# Side-chain changes in a nanobody designed against VapC

The target was the ribonuclease VapC from Azospirillaceae: MRVVLDASVAIKLATTEPDSYRAQPLVYCGLHAPDLMFAEITNIIWKKQARGDLTAELGQQALDALSSLRLTVTPSRDLMGMALELASARSHPAYDMFYVALAVRSGIPLITADTRLVGRIRALSPTPSWAYLITPLAEFQPG

The starting binder was a nanobody (VHH) of 113 residues: QVQLQESGGGLVQAGGSLRLSCAASGNTSELYRMGWYRQAPGKEREFVAAILHGVITIYADSVKGRFTISRDNAKNTVYLQMNSLKPEDTAVYYCASGNGKYWGQGTQVTVSS

Computed backbone of the complex, before any changes:
Amino acid sequence: MRVVLDASVAIKLATTEPDSYRAQPLVYCGLHAPDLMFAEITNIIWKKQARGDLTAELGQQALDALSSLRLTVTPSRDLMGMALELASARSHPAYDMFYVALAVRSGIPLITADTRLVGRIRALSPTPSWAYLITPLAEFQPG
Amino acid sequence: QVQLQESGGGLVQAGGSLRLSCAASGNTSELYRMGWYRQAPGKEREFVAAILHGVITIYADSVKGRFTISRDNAKNTVYLQMNSLKPEDTAVYYCASGNGKYWGQGTQVTVSS
Repeated sequence: MRVVLDASVAIKLATTEPDSYRAQPLVYCGLHAPDLMFAEITNIIWKKQARGDLTAELGQQALDALSSLRLTVTPSRDLMGMALELASARSHPAYDMFYVALAVRSGIPLITADTRLVGRIRALSPTPSWAYLITPLAEFQPG
Repeated sequence: QVQLQESGGGLVQAGGSLRLSCAASGNTSELYRMGWYRQAPGKEREFVAAILHGVITIYADSVKGRFTISRDNAKNTVYLQMNSLKPEDTAVYYCASGNGKYWGQGTQVTVSS
């Protein structure tokens, strides 16, 4: 099974969070991400360190874990047009739409822990034809 | 709550091998990251290796290529296979889980020259 990861899920593969165990089945999937994911997850790690939730050592270990993952990385510049179109049509922040654009272009589900993103997409009227690709981590079933 | 029990330490000659075991019990949501640290007398505890989600492995530079971490998910047991041991590997080795929230009591590894 192939999936697109965002930073909210990738951090759960690389660090200890209360629900990181939910990400475990993803290690057996073909993992895809836009390259901007690395910038976002670095910012998440920095924020965790700044508030005392991770030591510097654990932050470096998280980066090492991400480097060991076998990811198929798509240049974000290849996604810009679709991401902007999706953001404009839905008044969503463009960052989230890079992940959605990758999922829609590839026909691969986006697995996300961002329940606000999922809720906003599911609340759209009419529901986008691609909404079924946007899968909350809590609902992910490998299979 | 997690409990960790190390075993397999001992005395070995330089160039030799040892296999450490860490049996874990408790809340499975705390067991997805397990690892090994070590502390030599008079030195700070240092990272050795970790395994996340049973398959993602990371190693300190000083042990890459010599040490292998693995996990038996059915037994909730993590192993550290230590090959080509050097006197500088002499330390108490600690099993850890949950970003260092849980620690075992440690097992002594002594490598004689």

Residues are numbered sequentially along each chain, without an antibody numbering scheme. All structures and binding effects described here were computed rather than measured.

The site on the target was mostly helical. One stretch ran from Lys12 through a short loop at Thr15, Thr16 and Glu17 to Tyr21, Gln24 and Val27, and another included Leu58, Gln61, Asp64, Ala65 and Leu69. The binder's CDR1 met the first stretch and reached Gln61, CDR2 spanned both, and CDR3 touched Thr16 and Leu58. Each trial changed the best design so far, called the parent, and was compared with it.

## 1. Y32G and L52G

Consider Y32G in CDR1 with L52G in CDR2, which together were predicted to worsen binding greatly. The binder's Tyr32 had rested against the target's Thr16, Ser20 and Tyr21 and hydrogen-bonded to the Glu17 backbone, while its Leu52 covered the target's Ala14. The variant could not be placed reliably. Glycine removes a side chain and loosens the backbone, so both loops may have suffered, but the two effects could not be separated.

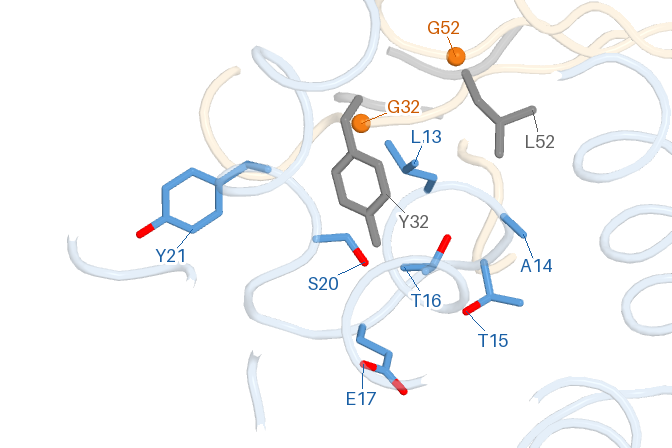
Y32G and L52G laid onto the parent's pose near Ala14, Thr16 and Tyr21, with old side chains in gray, new ones in orange and target residues in blue. Here and below, any dashes link polar atoms that lie close in one sampled model; the text counts only contacts that most of the models share.

## 2. N99R

Once N99R was introduced in CDR3, the nanobody became a weaker binder in the prediction. Its Asn99 had hydrogen-bonded to the target's Thr16 and also touched Leu58. With arginine, the binding geometry was uncertain. A short, neutral amide plausibly suited the space between a threonine and a leucine better than a long, charged chain.

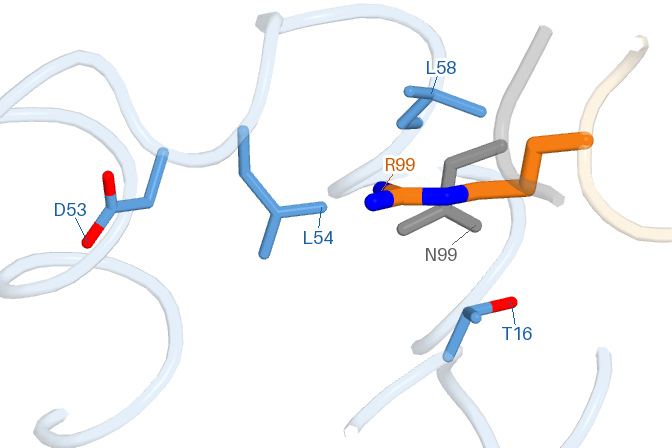
N99R near the target's Thr16, Leu54 and Leu58.

## 3. R33N

R33N in CDR1 was likely a large setback for computed affinity. The binder's Arg33 had formed a hydrogen bond with the target's Gln61, and no dependable pose emerged without it. Asparagine can donate hydrogen bonds too, but it is much shorter and uncharged, and it may simply have failed to reach.

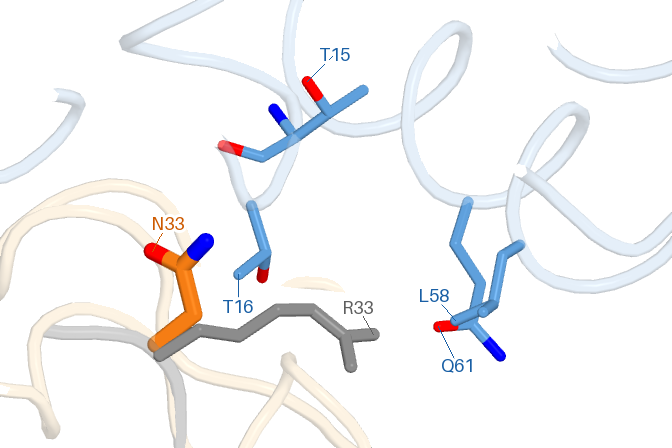
R33N laid onto the parent's pose near the target's Thr16, Leu58 and Gln61.

## 4. H53Y

With H53Y in CDR2, affinity for the target was expected to fall. The binder's His53 had hydrogen-bonded to the backbone of the target's Lys12 while nestling among Leu13, Ala23, Gln24 and Val27. The tyrosine variant had no well-defined placement. Its ring is larger and carries its polar group farther out, so it may have crowded this enclosed spot.

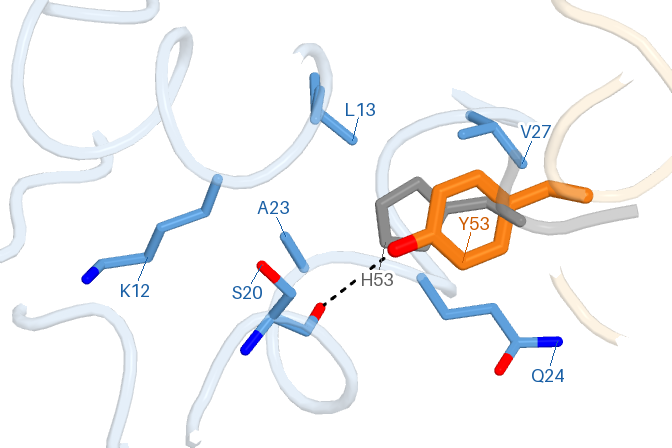
H53Y among the target's Lys12, Leu13, Gln24 and Val27.

## 5. I58V

In predicted binding, I58V in CDR2 roughly tied with the parent. The binder's Ile58 had lain against the target's Gln61, Asp64 and Ala65, and valine touched the same residues. Both side chains are branched and nonpolar, and isoleucine's extra carbon apparently added little along this helix. With no gain, the parent was kept.

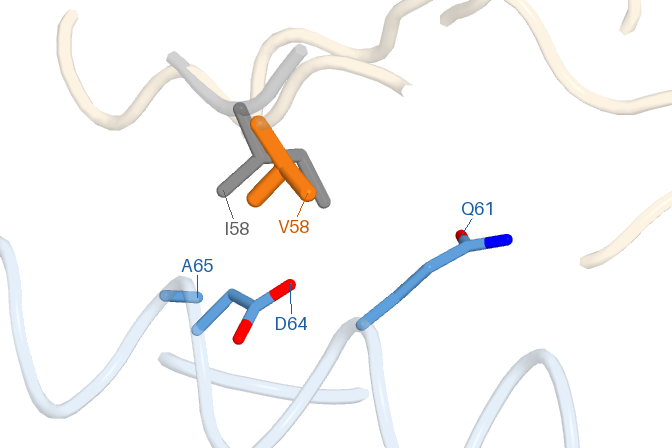
I58V beside the target's Gln61, Asp64 and Ala65.

## 6. T57F

When T57F was introduced in CDR2, the modelled complex was weaker. The binder's Thr57 had only grazed the target's Ser68, and the variant's position on the target was unresolved. So faint a contact did not explain the loss. One possibility is that the bulky ring disturbed the loop holding the binder's Ile56 and Ile58.

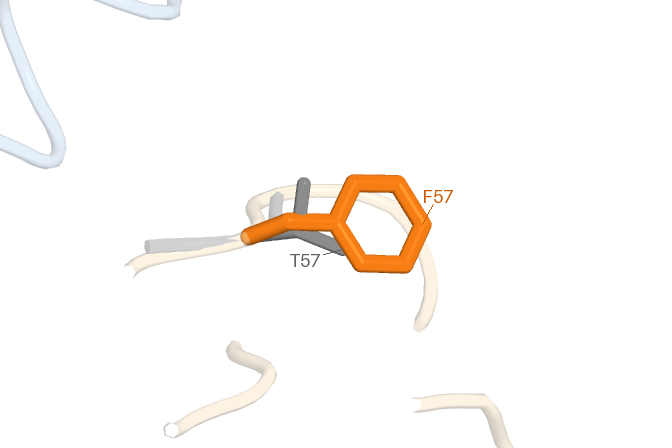
T57F, with no target residue close enough to be drawn.

## 7. H53S

Consider H53S, which left predicted binding about where it was. Serine gave up histidine's hydrogen bond to the target's Lys12 and its contacts with Leu13, Ala23 and Val27. It stayed against Gln24 and gained a backbone-mediated hydrogen bond with that residue, which may have compensated. Alongside H53Y, this suggested that the position tolerated shrinking better than growing. The parent kept His53.

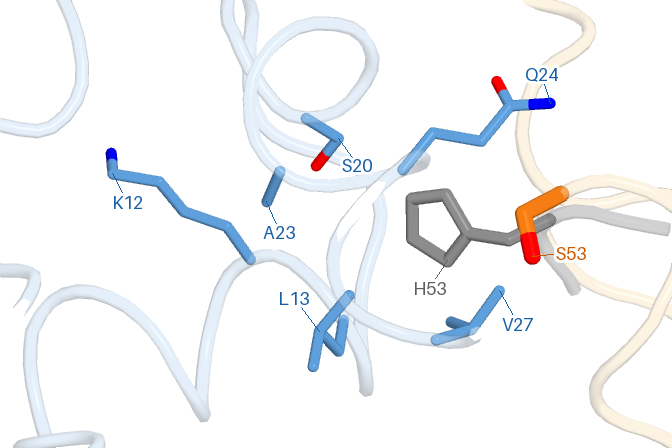
H53S near the target's Lys12, Ala23, Gln24 and Val27.

## 8. L52M and I58V

Once L52M and I58V were introduced in CDR2, the binder was predicted to be neither tighter nor weaker. Met52 kept leucine's contact with the target's Ala14 and also reached Ala65, while Val58 touched Asp64 and Ala65 but no longer Gln61. Nearby, the binder's Ile56 picked up the target's Leu13, and its His53 lost Val27. These conservative nonpolar swaps seemed merely to redistribute the packing, and neither was carried forward.

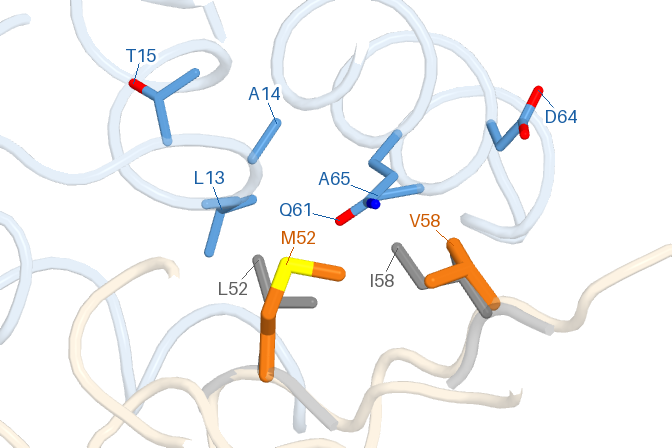
L52M and I58V near the target's Ala14, Gln61, Asp64 and Ala65.

## 9. I56V

I56V in CDR2 was likely a setback for modelled binding. The binder's Ile56 had sat against the target's Ala65 and Leu69, and the valine variant yielded no trustworthy pose. The same trimming had been harmless at position 58. Here the partners were wholly nonpolar, and isoleucine's extra length may have been needed to fill the space between them.

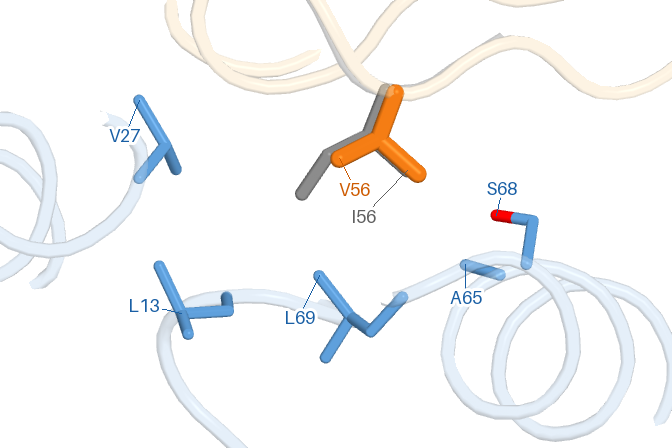
I56V among the target's Leu13, Val27, Ala65 and Leu69.

## 10. I56R and N99Q

With I56R in CDR2 and N99Q in CDR3, affinity was expected to fall sharply. The parent's Ile56 had met the target's Ala65 and Leu69, and its Asn99 had met Thr16 and Leu58, but the variant's contacts could not be established. Arginine would bring a charge to a nonpolar patch, and glutamine would push the amide past its former hydrogen-bonding position. Either or both could have been responsible.

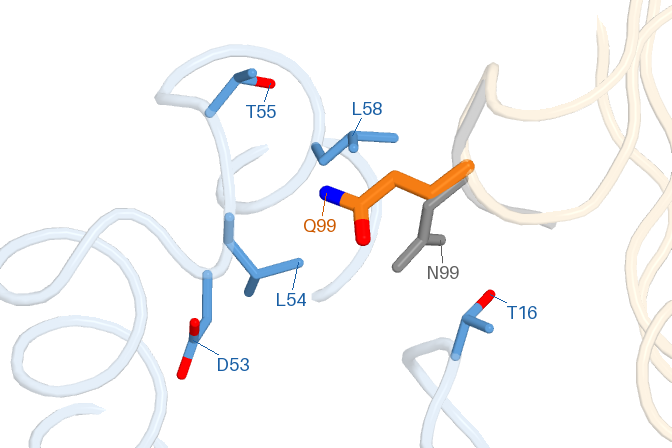
N99Q laid onto the parent's pose near the target's Thr16, Leu54 and Leu58.

## 11. S29H and I58V

Between the parent and a variant with S29H in CDR1 and I58V in CDR2, the predicted advantage went to the variant. His29 touched the target's Tyr21, as serine had, while Val58 kept Asp64 and Ala65 and lost Gln61. Since I58V alone had been neutral, the gain probably came with the histidine, whose ring can offer a tyrosine more surface than serine does. Both changes were carried into the new parent.

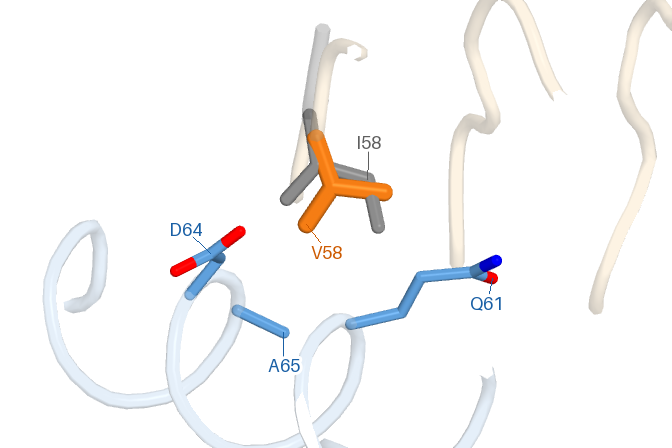
I58V beside the target's Gln61, Asp64 and Ala65.

## 12. Y32H

When Y32H was introduced in CDR1, the modelled complex was much tighter. In this parent, the binder's Tyr32 had hydrogen-bonded to the target's Thr16 and leaned on Thr16 and Ser20. Histidine showed no such bond, but it touched both residues and Tyr21 as well. The binder's Asn99 meanwhile stopped packing against Thr16.

The smaller ring may have settled more easily between the target's loop and helix, though these modest contact shifts did not account for so large a gain. Y32H joined the parent.

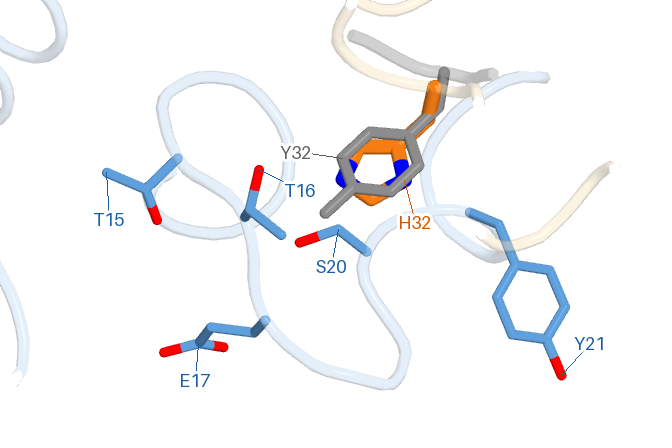
Y32H near the target's Thr16, Ser20 and Tyr21.

## 13. R33V

With R33V in CDR1, computed affinity dropped steeply. The parent's Arg33 still hydrogen-bonded to the target's Gln61, whereas the valine variant had no convincing placement. Valine is short and has no side-chain donor. Together with R33N, the result suggested that this position needed length as well as polarity.

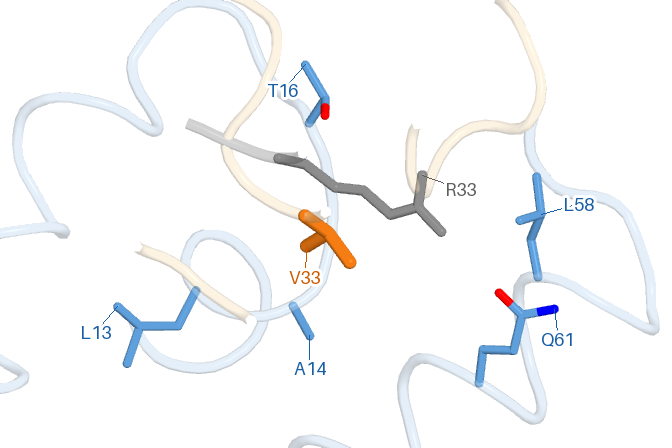
R33V near the target's Ala14, Leu58 and Gln61.

## 14. L52R and I56V

Consider L52R with I56V, both in CDR2, which were predicted to weaken binding severely. The parent's Leu52 had covered the target's Ala14, and its Ile56 had touched Leu13, Val27, Ala65 and Leu69. How the variant would sit was unclear. I56V had already been unfavorable alone in an earlier parent, and a charge against Ala14 plausibly added to the cost, although L52R was not tested separately.

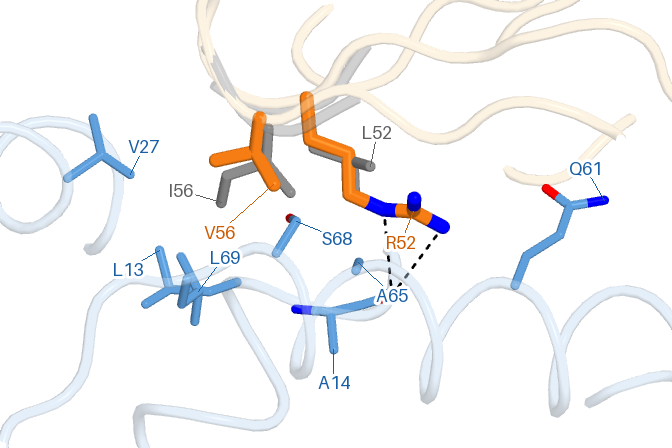
L52R and I56V near the target's Leu13, Ala14, Ala65 and Leu69.

## 15. H53R and V58I

Once H53R and V58I were introduced in CDR2, the nanobody became a far weaker binder in the prediction. The parent's His53 had bonded to the target's Lys12 backbone from its niche by Leu13 and Val27, and its Val58 had lain along Gln61, Asp64 and Ala65. No reliable pose was found for the variant. Isoleucine and valine had earlier been interchangeable at position 58, so crowding or charge from arginine was the likelier cause, but this trial did not isolate it.

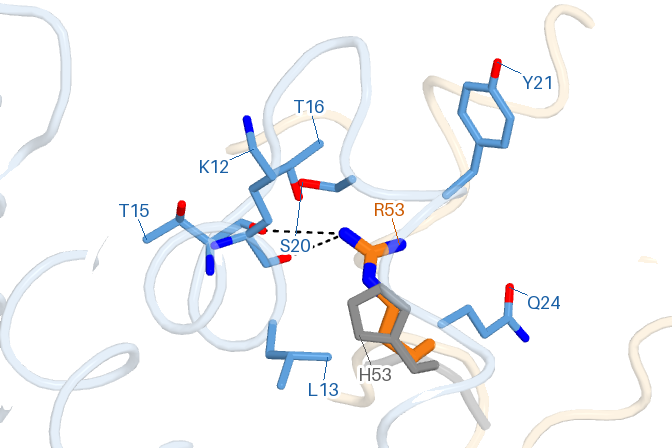
H53R near the target's Lys12, Leu13 and Gln24.

## 16. G98K

G98K in CDR3 was likely a major setback for predicted affinity. The binder's Gly98 had only brushed the target's Thr16, and lysine made fuller contact with it. However, the binder's His53 lost the target's Ala23, and its Ile56 lost Leu13. The added bulk may have shifted the whole binder or strained CDR3, showing how a new local contact can come at a cost elsewhere.

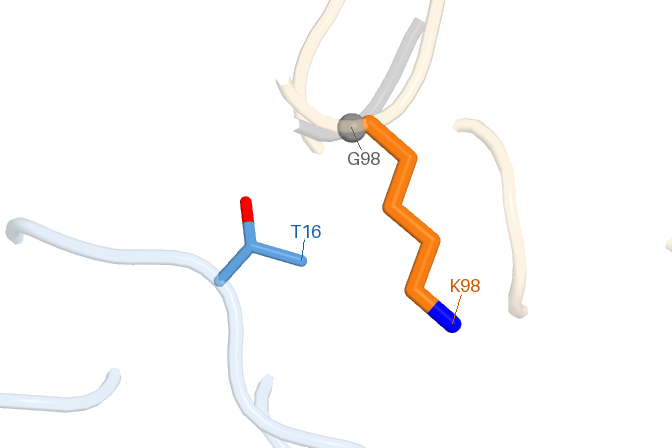
G98K beside the target's Thr16.

## 17. R33K

With R33K in CDR1, affinity was expected to rise substantially. Lysine kept arginine's hydrogen bond to the target's Gln61, and the other differences appeared around it. In the binder's framework, Tyr37 gained its own hydrogen bond to Gln61, and Phe47 reached the target's Glu57. The binder's Asn99 switched its hydrogen bond from Thr16 to Thr15.

Unlike asparagine or valine, lysine preserved reach and positive charge, and its slimmer tip may have let the framework come closer. The change was kept.

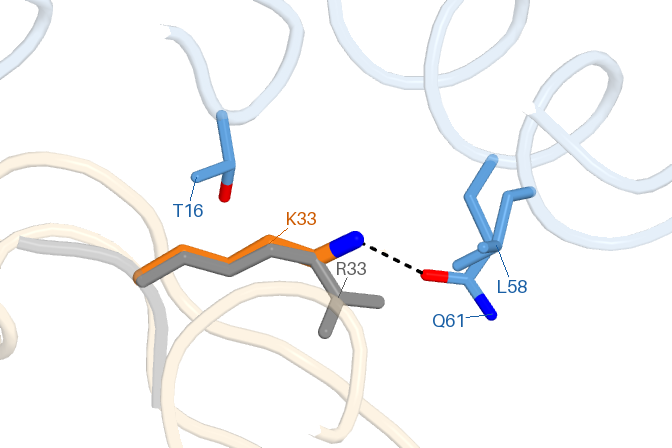
R33K near the target's Thr16, Leu58 and Gln61.

## The final design

The best design carried S29H, Y32H, R33K and I58V. It had a confidently modelled interface and was predicted to bind far better than the starting nanobody.

Its sequence was: QVQLQESGGGLVQAGGSLRLSCAASGNTHELHKMGWYRQAPGKEREFVAAILHGVITVYADSVKGRFTISRDNAKNTVYLQMNSLKPEDTAVYYCASGNGKYWGQGTQVTVSS

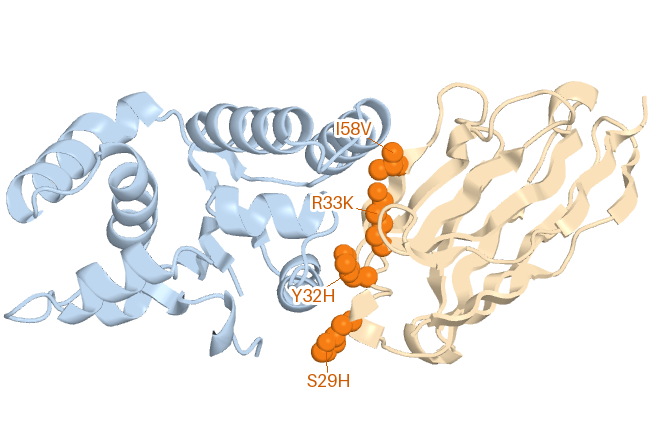
The final complex, with the target in pale blue, the binder in pale orange and the changed side chains as orange spheres.

## What this target wants from a binder

In CDR1, the predictions favored compact rings at positions 29 and 32, with histidines meeting the target's Tyr21 and His32 also engaging Thr16 and Ser20. Position 33 called for a long, positively charged donor to the target's Gln61, preferably lysine, supported by Tyr37 and Phe47 in the binder's framework.

In CDR2, they favored nonpolar side chains on the helical surface: leucine or methionine at 52 over the target's Ala14, isoleucine at 56 against Leu13, Ala65 and Leu69, and valine or isoleucine at 58. Position 53 accepted histidine or serine. In CDR3, glycine at 98 and asparagine at 99 remained the preferred residues beside the target's Thr15 and Thr16.

The predictions argued against shortening position 33 to asparagine or valine, trimming Ile56, and adding bulk at 53, 57, 98 or 99. Variants with glycines at 32 and 52, or arginine at 52, 53 or 56, also fared poorly, although each contained a pair of changes. The largest predicted gains came from slightly smaller side chains that kept the chemical character of those they replaced.